# Antibody Fv variants against a bacterial tRNA-binding protein

The target is a bacterial tRNA-binding protein.

Target sequence: MDQTQPPDPIAIDDFLKLDVRVGTIVEAAPIPQARRPAYRLVIDLGPALGLKKSSAQVTVRYTPETLVGRQVLCVVNLPPRQVGPVRSEVLTLGVPDGDGAVVLIAPERAVPNGGRLY

Starting Fv, numbered sequentially along each chain: VH: QVQLVQSGAEVKKPGASVKVSCKASGYTFTDHDINWVRQAPGQGLEWMGWINLKTGYTDYAQKVQGRVTMTADTSTSTAYMDLRSLRSDDTAVYYCARLLVGPKQDKIDVWGQGTTVTVSS VL: DIVMTQTPLSLSVTPGQPASISCKSSQSPYFGSGKTYFYWYLQKPGQPPQLLIYEISKRYSGVPDRFSGSGSGTDFTLKISRVEAEDVGIYYCMQSSQTSDTFGQGTKVEIK

Structure prediction before any mutation:
Amino acid sequence: MDQTQPPDPIAIDDFLKLDVRVGTIVEAAPIPQARRPAYRLVIDLGPALGLKKSSAQVTVRYTPETLVGRQVLCVVNLPPRQVGPVRSEVLTLGVPDGDGAVVLIAPERAVPNGGRLY
Amino acid sequence: QVQLVQSGAEVKKPGASVKVSCKASGYTFTDHDINWVRQAPGQGLEWMGWINLKTGYTDYAQKVQGRVTMTADTSTSTAYMDLRSLRSDDTAVYYCARLLVGPKQDKIDVWGQGTTVTVSS
Amino acid sequence: DIVMTQTPLSLSVTPGQPASISCKSSQSPYFGSGKTYFYWYLQKPGQPPQLLIYEISKRYSGVPDRFSGSGSGTDFTLKISRVEAEDVGIYYCMQSSQTSDTFGQGTKVEIK
């Protein structure tokens, strides 16, 4: 049993600072240089944001073939991070399953790319 | 049971090379990665580089880039670090350490006993 | 590289008293699958480092309850609720969120 206290509450304005958008994965490939197994994703975030790269540690439940075409949620307003040769421009979101493997977060139905989480 | 056993102490002159070995036991060698970390006398820990044992890919700290090569022999479950063009400021204890790879496994958990390398004229 | 800055660099503690070590990173080690790649290590005299805490606050197997880690963003803390003689050594914070791993300078903990 985790004995830690829950985090302090935040204001709604703190939530609104986070810019999360829907995108469609259009490319996926391994990053053999990554310290942790990861895929390089190219994600279509709609006409305003365009294509963005993301490094995502989603190699346990997914293959490049099962990833392409899938809609995902991405944080688009974080500083980029370098993962080997990959400049990761957006953070692709997931949650752990019962084994701790990452399961991606997606809209329940297909929606236009670029839609903002609210 | 999981162990990393390193080769013995070395004394070298400036300009020479040293090759430190790190023999792994108690786990499947290629399932996890090896890091190399050094510690100069009286100083803190300094990461030197890393090798992926499935792919053979390596990455090195900028300070030693061009002078270091990290390799492995999977048939003997042994990792190697070769440091060339030694300088007196390379005097340190050199550690190998296992990086666990996997969804619940993102930690450097087992360290070798260390190998003292002394570089003096 | 992410710079890790520990304070204090040295700490002298009466047995049974608490100790607290701070580590500040030049940028957040949060990355990847929602994990924060932040760790605490103890190096006892004459020994290699040993893992105490991973993912900010998770105790490694066999680490006593008196060790706890906390923090968020770029500010992290290791607490020892009651320092014992076996806790003597140098404590290092470490991040592993990028290409290079980086360590803090170390905090030497001694018994008075």

All structures, and all verdicts on whether binding rises, falls or holds, are computed rather than measured.

## CDR-L1, CDR-L3 and CDR-H3

Round 1, light-chain p.Tyr30Arg + p.Ser100Asp, is expected to reduce affinity, so the starting design remains the reference, the best design so far. There, light-chain Tyr30 only grazes target Arg81 and Leu91, and light-chain Ser100 grazes target Arg35. The variant cannot be placed reliably on the target, leaving its contacts and each change's share of the loss unknown.

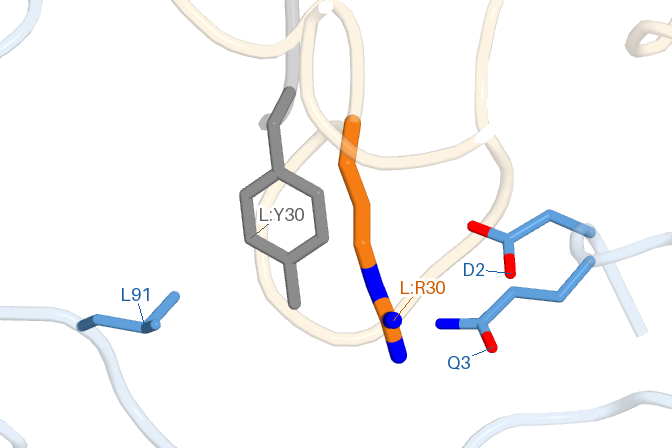
Light-chain p.Tyr30Arg, with the old side chain in gray, the new one in orange, and target Asp2, Gln3 and Leu91 in blue. These views use one predicted model apiece and draw its polar contacts as dashes; some don't hold up in repeat predictions, and the text doesn't count them.

Round 2, heavy-chain p.Leu99Tyr, gives a better predicted binder and becomes the reference. The leucine makes only marginal contact with target Arg35 and Arg36, whereas the tyrosine hydrogen-bonds to Arg36. Heavy-chain Pro103 also settles against target Gly100 and Ala101. In this setting the benefit may come from the hydroxyl's reach, from a reseated CDR-H3, or from both.

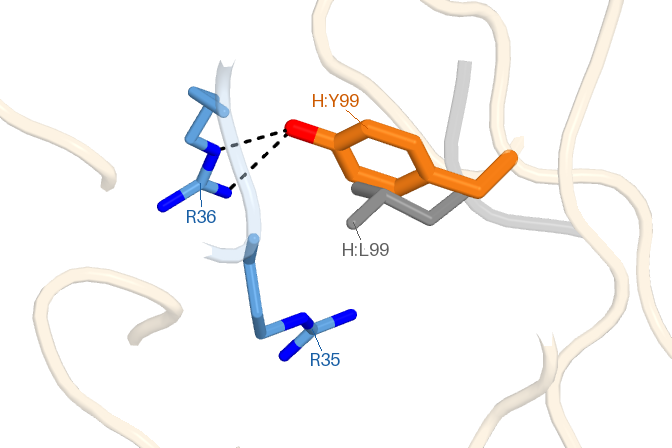
Heavy-chain p.Leu99Tyr beside target Arg35 and Arg36.

Round 3 combines heavy-chain p.Pro103Glu + light-chain p.Phe31Leu and yields a poorer predicted binder, which is set aside. In the reference, the proline rests on target Gly100 and Ala101, and the phenylalanine on target Arg81 and Val83. The variant has no dependable model. A glutamate near target Asp99 could be repelled, and leucine offers less surface than a ring, but this round cannot separate the two.

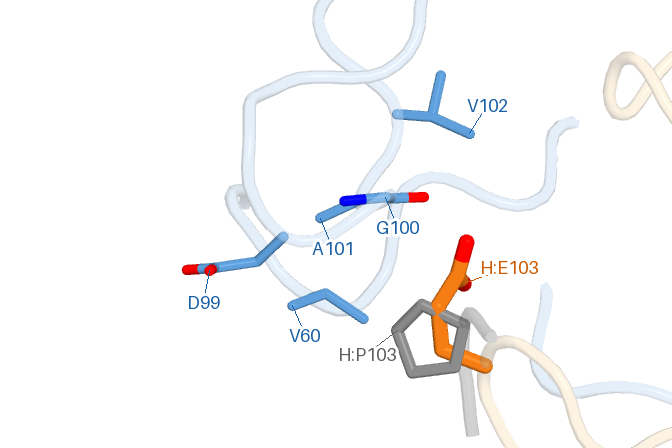
Heavy-chain p.Pro103Glu with target Val60 and Asp99 through Val102.

In round 4, heavy-chain p.Asp106Val + light-chain p.Tyr30Phe is expected to reduce affinity, and neither change is kept. The aspartate lies against target Arg36, while the tyrosine's backbone hydrogen-bonds to target Arg81. The new contacts are uncertain. Removing a negative charge beside an arginine is a plausible cost, though the loss of the tyrosine hydroxyl may also count.

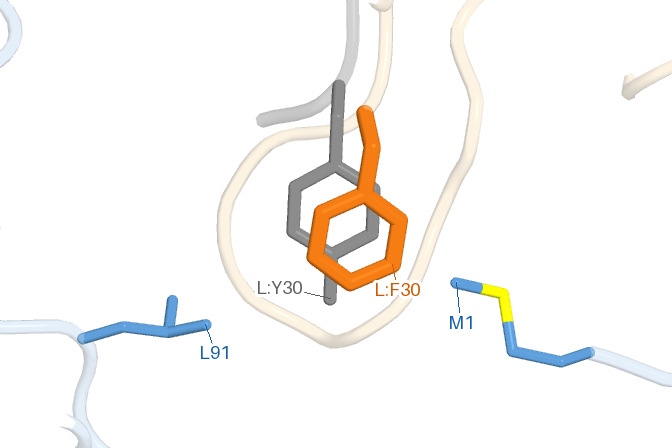
Light-chain p.Tyr30Phe with target Met1 and Leu91.

## Around target Arg35 and Arg36

Round 5 makes a single change, light-chain p.Ser96Asp, and the result is a poorer predicted binder. The serine, which is retained, hydrogen-bonds to target Arg36 through both its side chain and its backbone. Aspartate might seem a natural partner for arginine, yet no trustworthy binding geometry emerges. The site probably suits a small neutral hydroxyl better than a carboxylate.

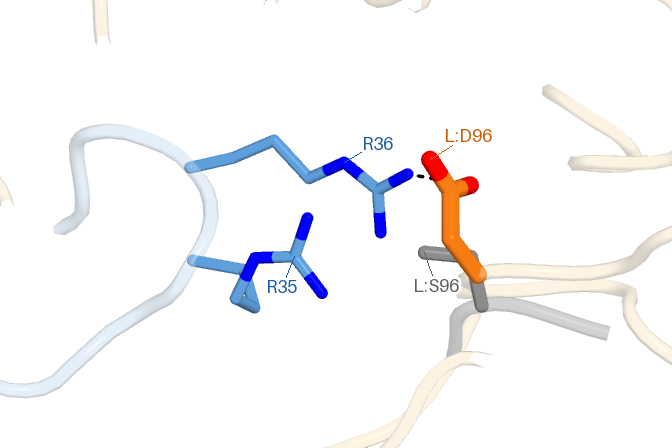
Light-chain p.Ser96Asp beside target Arg35 and Arg36.

Round 6, heavy-chain p.Trp50Tyr + light-chain p.Tyr37Arg, is expected to reduce affinity, and the reference stands. Heavy-chain Trp50 lies against target Arg35, while light-chain Tyr37 contacts target Arg36 and hydrogen-bonds to target Gln57. How the variant sits is unresolved. It shrinks one aromatic surface and replaces another with a positive charge, and either could be unfavorable next to arginines.

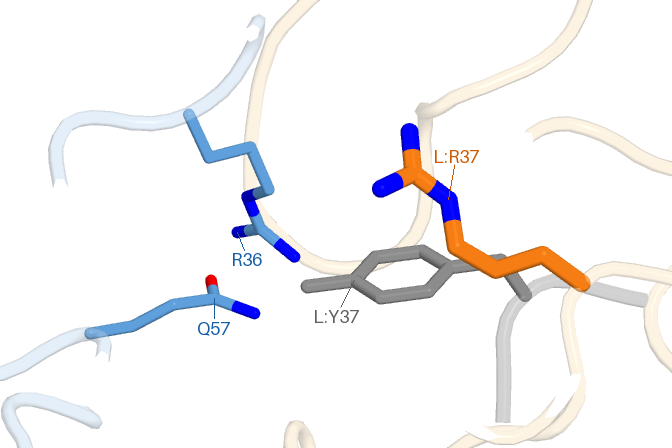
Light-chain p.Tyr37Arg with target Arg36 and Gln57.

## CDR-L1 and CDR-H1

With light-chain p.Tyr30Leu, round 7 produces a poorer predicted binder that is not carried forward. The tyrosine's hydrogen bond to target Arg81 uses its backbone, which leucine also has, and the variant cannot be modelled with confidence. The contacts do not explain this loss.

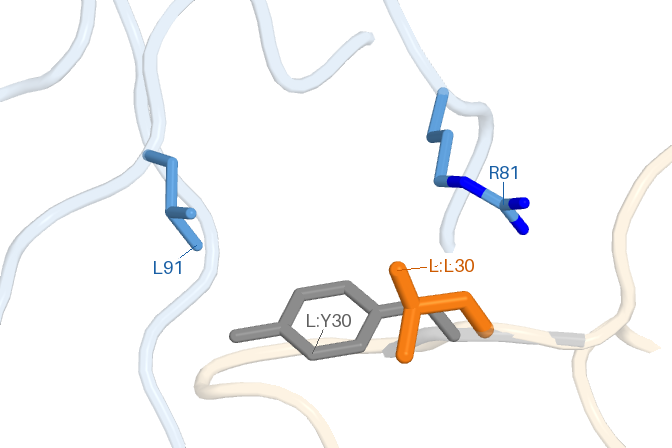
Light-chain p.Tyr30Leu with target Arg81 and Leu91.

Round 8, heavy-chain p.Asp33Asn + light-chain p.Tyr30Pro, is expected to enhance affinity greatly, and both changes enter the reference. Heavy-chain Asp33 only skims target Arg35, but the asparagine hydrogen-bonds to that residue's backbone, perhaps because an amide can donate a bond where a carboxylate cannot. Light-chain Pro30 gives up the bond to target Arg81 and lightly touches target Arg36.

The surroundings shift too. Heavy-chain Tyr99 gains packing with target Arg36, heavy-chain Pro103 reaches target Val60, and the backbone of light-chain Ser97 bonds to target Arg35. Light-chain Ser28 loses its bond to target Arg81, and light-chain Phe31 leaves target Val83. The Fv appears to trade outlying contacts for a closer fit around Arg35 and Arg36, although neither change can be credited alone.

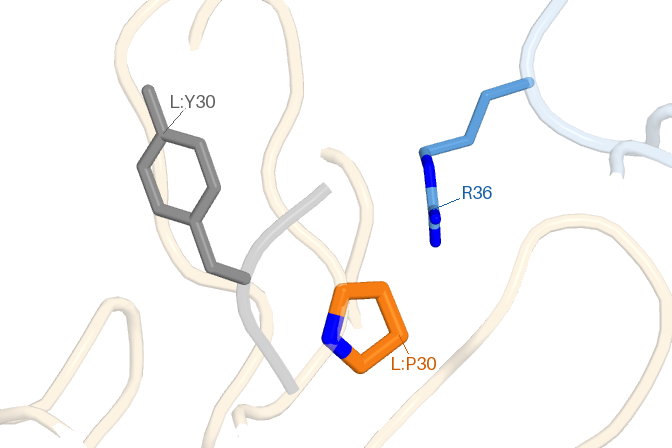
Light-chain p.Tyr30Pro near target Arg36, with the old binder laid onto the new pose.

In round 9, light-chain p.Phe31Arg + p.Ser33Gln leaves predicted affinity essentially unchanged, and the reference stays. The phenylalanine by now only brushes target Arg81, and the arginine replacing it finds no lasting partner. The glutamine preserves the serine's hydrogen bond to target Gln57 and adds packing against target Gln57 and Val102. That extra contact is either worth little or offset by the other change.

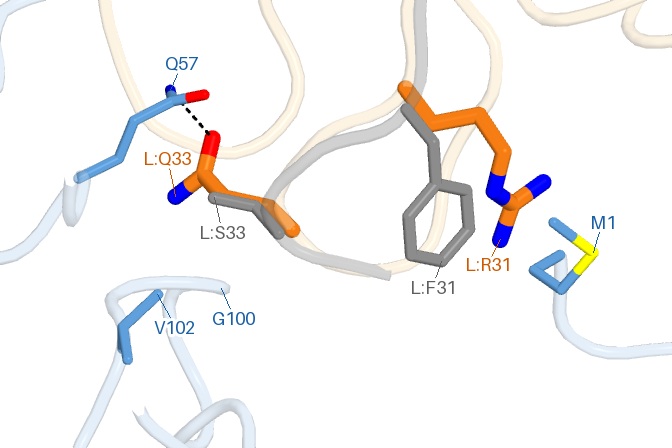
Light-chain p.Phe31Arg + p.Ser33Gln with target Met1, Gln57, Gly100 and Val102.

Round 10, light-chain p.Pro30Tyr + p.Ser33Thr, is a poorer predicted binder and is dropped. The restored tyrosine regains its backbone bond to target Arg81, and light-chain Phe31 again lies against target Arg81 and Val83. The threonine loses the bond to target Gln57, making only faint contact with target Leu91 through Gly94 and Val102. Heavy-chain Tyr99 and Asp106 stop packing against target Arg36, and light-chain Ser97 releases target Arg35. This partly reverses round 8 and suggests that the Arg81 contacts do not repay losses nearer the center.

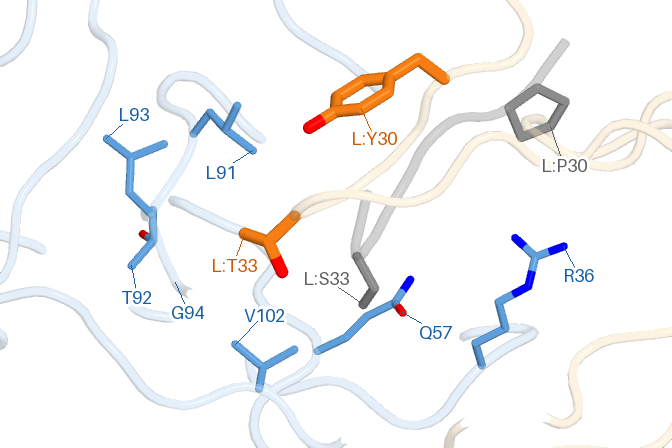
Light-chain p.Pro30Tyr + p.Ser33Thr with target Arg36, Gln57, Leu91 through Gly94, and Val102.

## Along the target loop from Pro32 to Pro37

Round 11, heavy-chain p.Tyr99Trp + light-chain p.Gln98Leu, is expected to reduce affinity sharply and is not kept. The tryptophan still touches target Arg36 but lacks the tyrosine's hydrogen bond to it and its packing with target Arg35. The leucine retains the glutamine's contacts with target Ala34, Arg36 and Val83, along with the backbone-to-backbone bond to Arg35, and adds target Gln57. Heavy-chain Trp50 also gains target Ala34.

Leucine cannot, however, reproduce the glutamine's side-chain hydrogen bonds to the backbone of target Arg35 and Arg36. Added nonpolar contact seems a weak substitute for these polar links, though the loss cannot be divided between the changes.

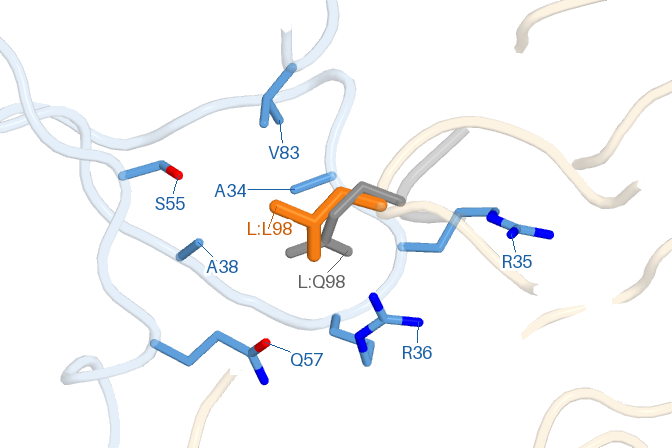
Light-chain p.Gln98Leu among target residues including Ala34, Arg35, Arg36, Gln57 and Val83.

Heavy-chain p.Trp50Glu + light-chain p.Gly32Leu, in round 12, makes a poorer predicted binder, leaving the reference in place. The glutamate keeps the tryptophan's contact with target Arg35 and adds a salt bridge. The leucine presses on target Gln57, which glycine scarcely reaches, and the backbone of light-chain Ser97 gains a bond to target Arg36. Against this, heavy-chain Asn33 and light-chain Ser100 lose their hydrogen bonds with target Arg35. Those bonds and the broad indole surface may be worth more than a new charge pair.

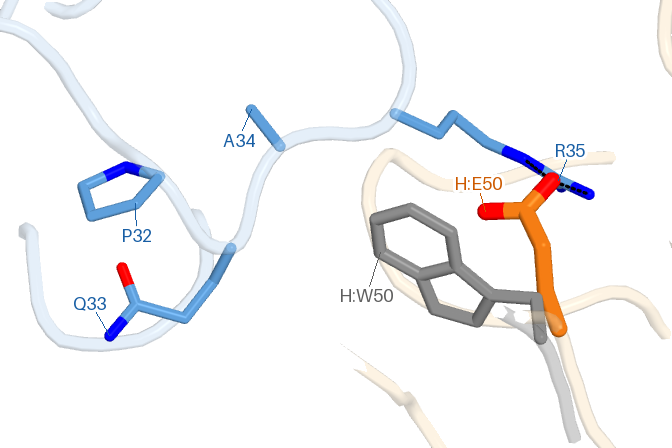
Heavy-chain p.Trp50Glu with target Pro32, Gln33, Ala34 and Arg35.

Round 13, heavy-chain p.Tyr99Leu + p.Gly102Thr, is expected to enhance affinity and becomes the reference. The leucine rests on target Arg35 but gives up the tyrosine's contacts with Arg36, and neither residue at heavy-chain position 102 holds a steady target contact. In CDR-H2, heavy-chain Asn52 now bonds to the backbone of target Ala34, while heavy-chain Thr55 meets target Pro32 and bonds to its backbone. Heavy-chain Val101, Pro103 and Lys104 lose contacts with target Pro37, Val60 and Gly98, respectively.

Because tyrosine outranks leucine in round 2, the preference at position 99 appears to depend on context. The threonine may reshape CDR-H3, but it is not tested alone.

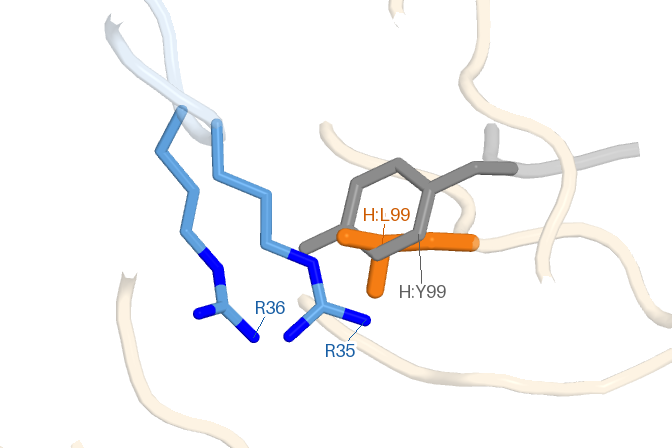
Heavy-chain p.Tyr99Leu beside target Arg35 and Arg36.

## CDR-H3 and CDR-L1

Round 14, heavy-chain p.Leu100Tyr, is expected to leave affinity about the same and is not adopted. Neither side chain engages the target consistently, which probably explains the tolerance. Light-chain Tyr39 gains a hydrogen bond to target Arg36 without evident benefit.

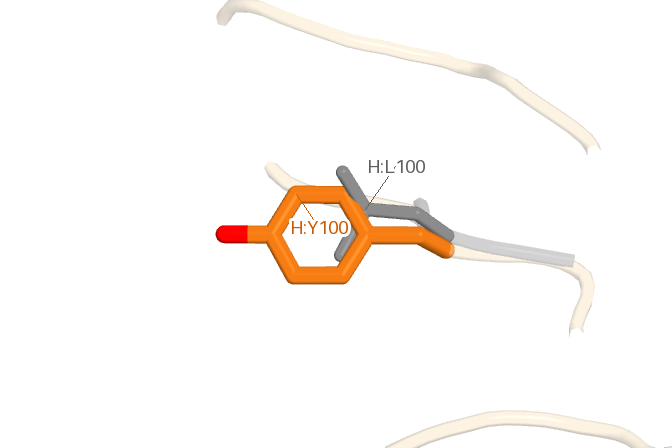
Heavy-chain p.Leu100Tyr, with no target residue close enough to be drawn.

In round 15, light-chain p.Phe31Leu alone gives a poorer predicted binder, so the phenylalanine stays. Its slight contact with target Arg81 disappears with leucine. Light-chain Ser33 exchanges packing against target Gln57 for a hydrogen bond, and heavy-chain Pro103 regains target Val60. These shifts do not clearly account for the loss, especially as arginine at position 31 is tolerated in round 9's pair.

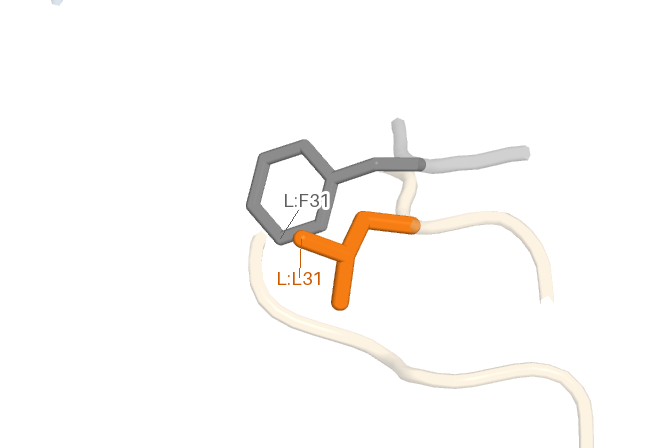
Light-chain p.Phe31Leu, with no target residue near enough to be shown.

## The whole interface

The best design overall is that of round 13, a far better predicted binder than the start, with a confidently modelled interface. It carries heavy-chain p.Asp33Asn + p.Gly102Thr and light-chain p.Tyr30Pro, heavy-chain position 99 having returned to leucine.

Final Fv: VH: QVQLVQSGAEVKKPGASVKVSCKASGYTFTDHNINWVRQAPGQGLEWMGWINLKTGYTDYAQKVQGRVTMTADTSTSTAYMDLRSLRSDDTAVYYCARLLVTPKQDKIDVWGQGTTVTVSS VL: DIVMTQTPLSLSVTPGQPASISCKSSQSPPFGSGKTYFYWYLQKPGQPPQLLIYEISKRYSGVPDRFSGSGSGTDFTLKISRVEAEDVGIYYCMQSSQTSDTFGQGTKVEIK

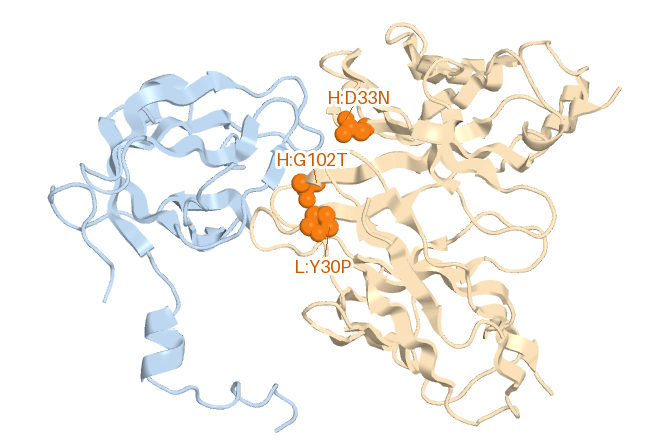
The final complex, with the target in pale blue, the binder in pale orange and the side chains that differ from the start as orange spheres.

The predictions favor a binder that surrounds target Arg35 and Arg36 and also hydrogen-bonds to the backbone of their loop. Amides at heavy-chain Asn33 and Asn52 and light-chain Gln98, together with heavy-chain Thr55, meet that backbone. The arginines lie against aromatic heavy-chain Trp50 and light-chain Tyr37, bond to small polar heavy-chain Asn35 and light-chain Ser96, and form salt bridges with light-chain Asp101 and heavy-chain Asp106.

Around this core, the favored design keeps light-chain Pro30 and Phe31, light-chain Ser33 at target Gln57, and heavy-chain Pro103 and Lys104 against target Asp99 through Ala101. Heavy-chain position 99 can take tyrosine or leucine, depending on its neighbors.

The predictions argue against adding acids merely because the site is rich in arginine, and against leucine at light-chain positions 30 and 31. On the less direct evidence of paired changes, they also disfavor a positive charge beside target Arg36, hydrophobic replacements for the loop's polar partners, and contact with target Arg81 gained at the expense of Arg35 and Arg36.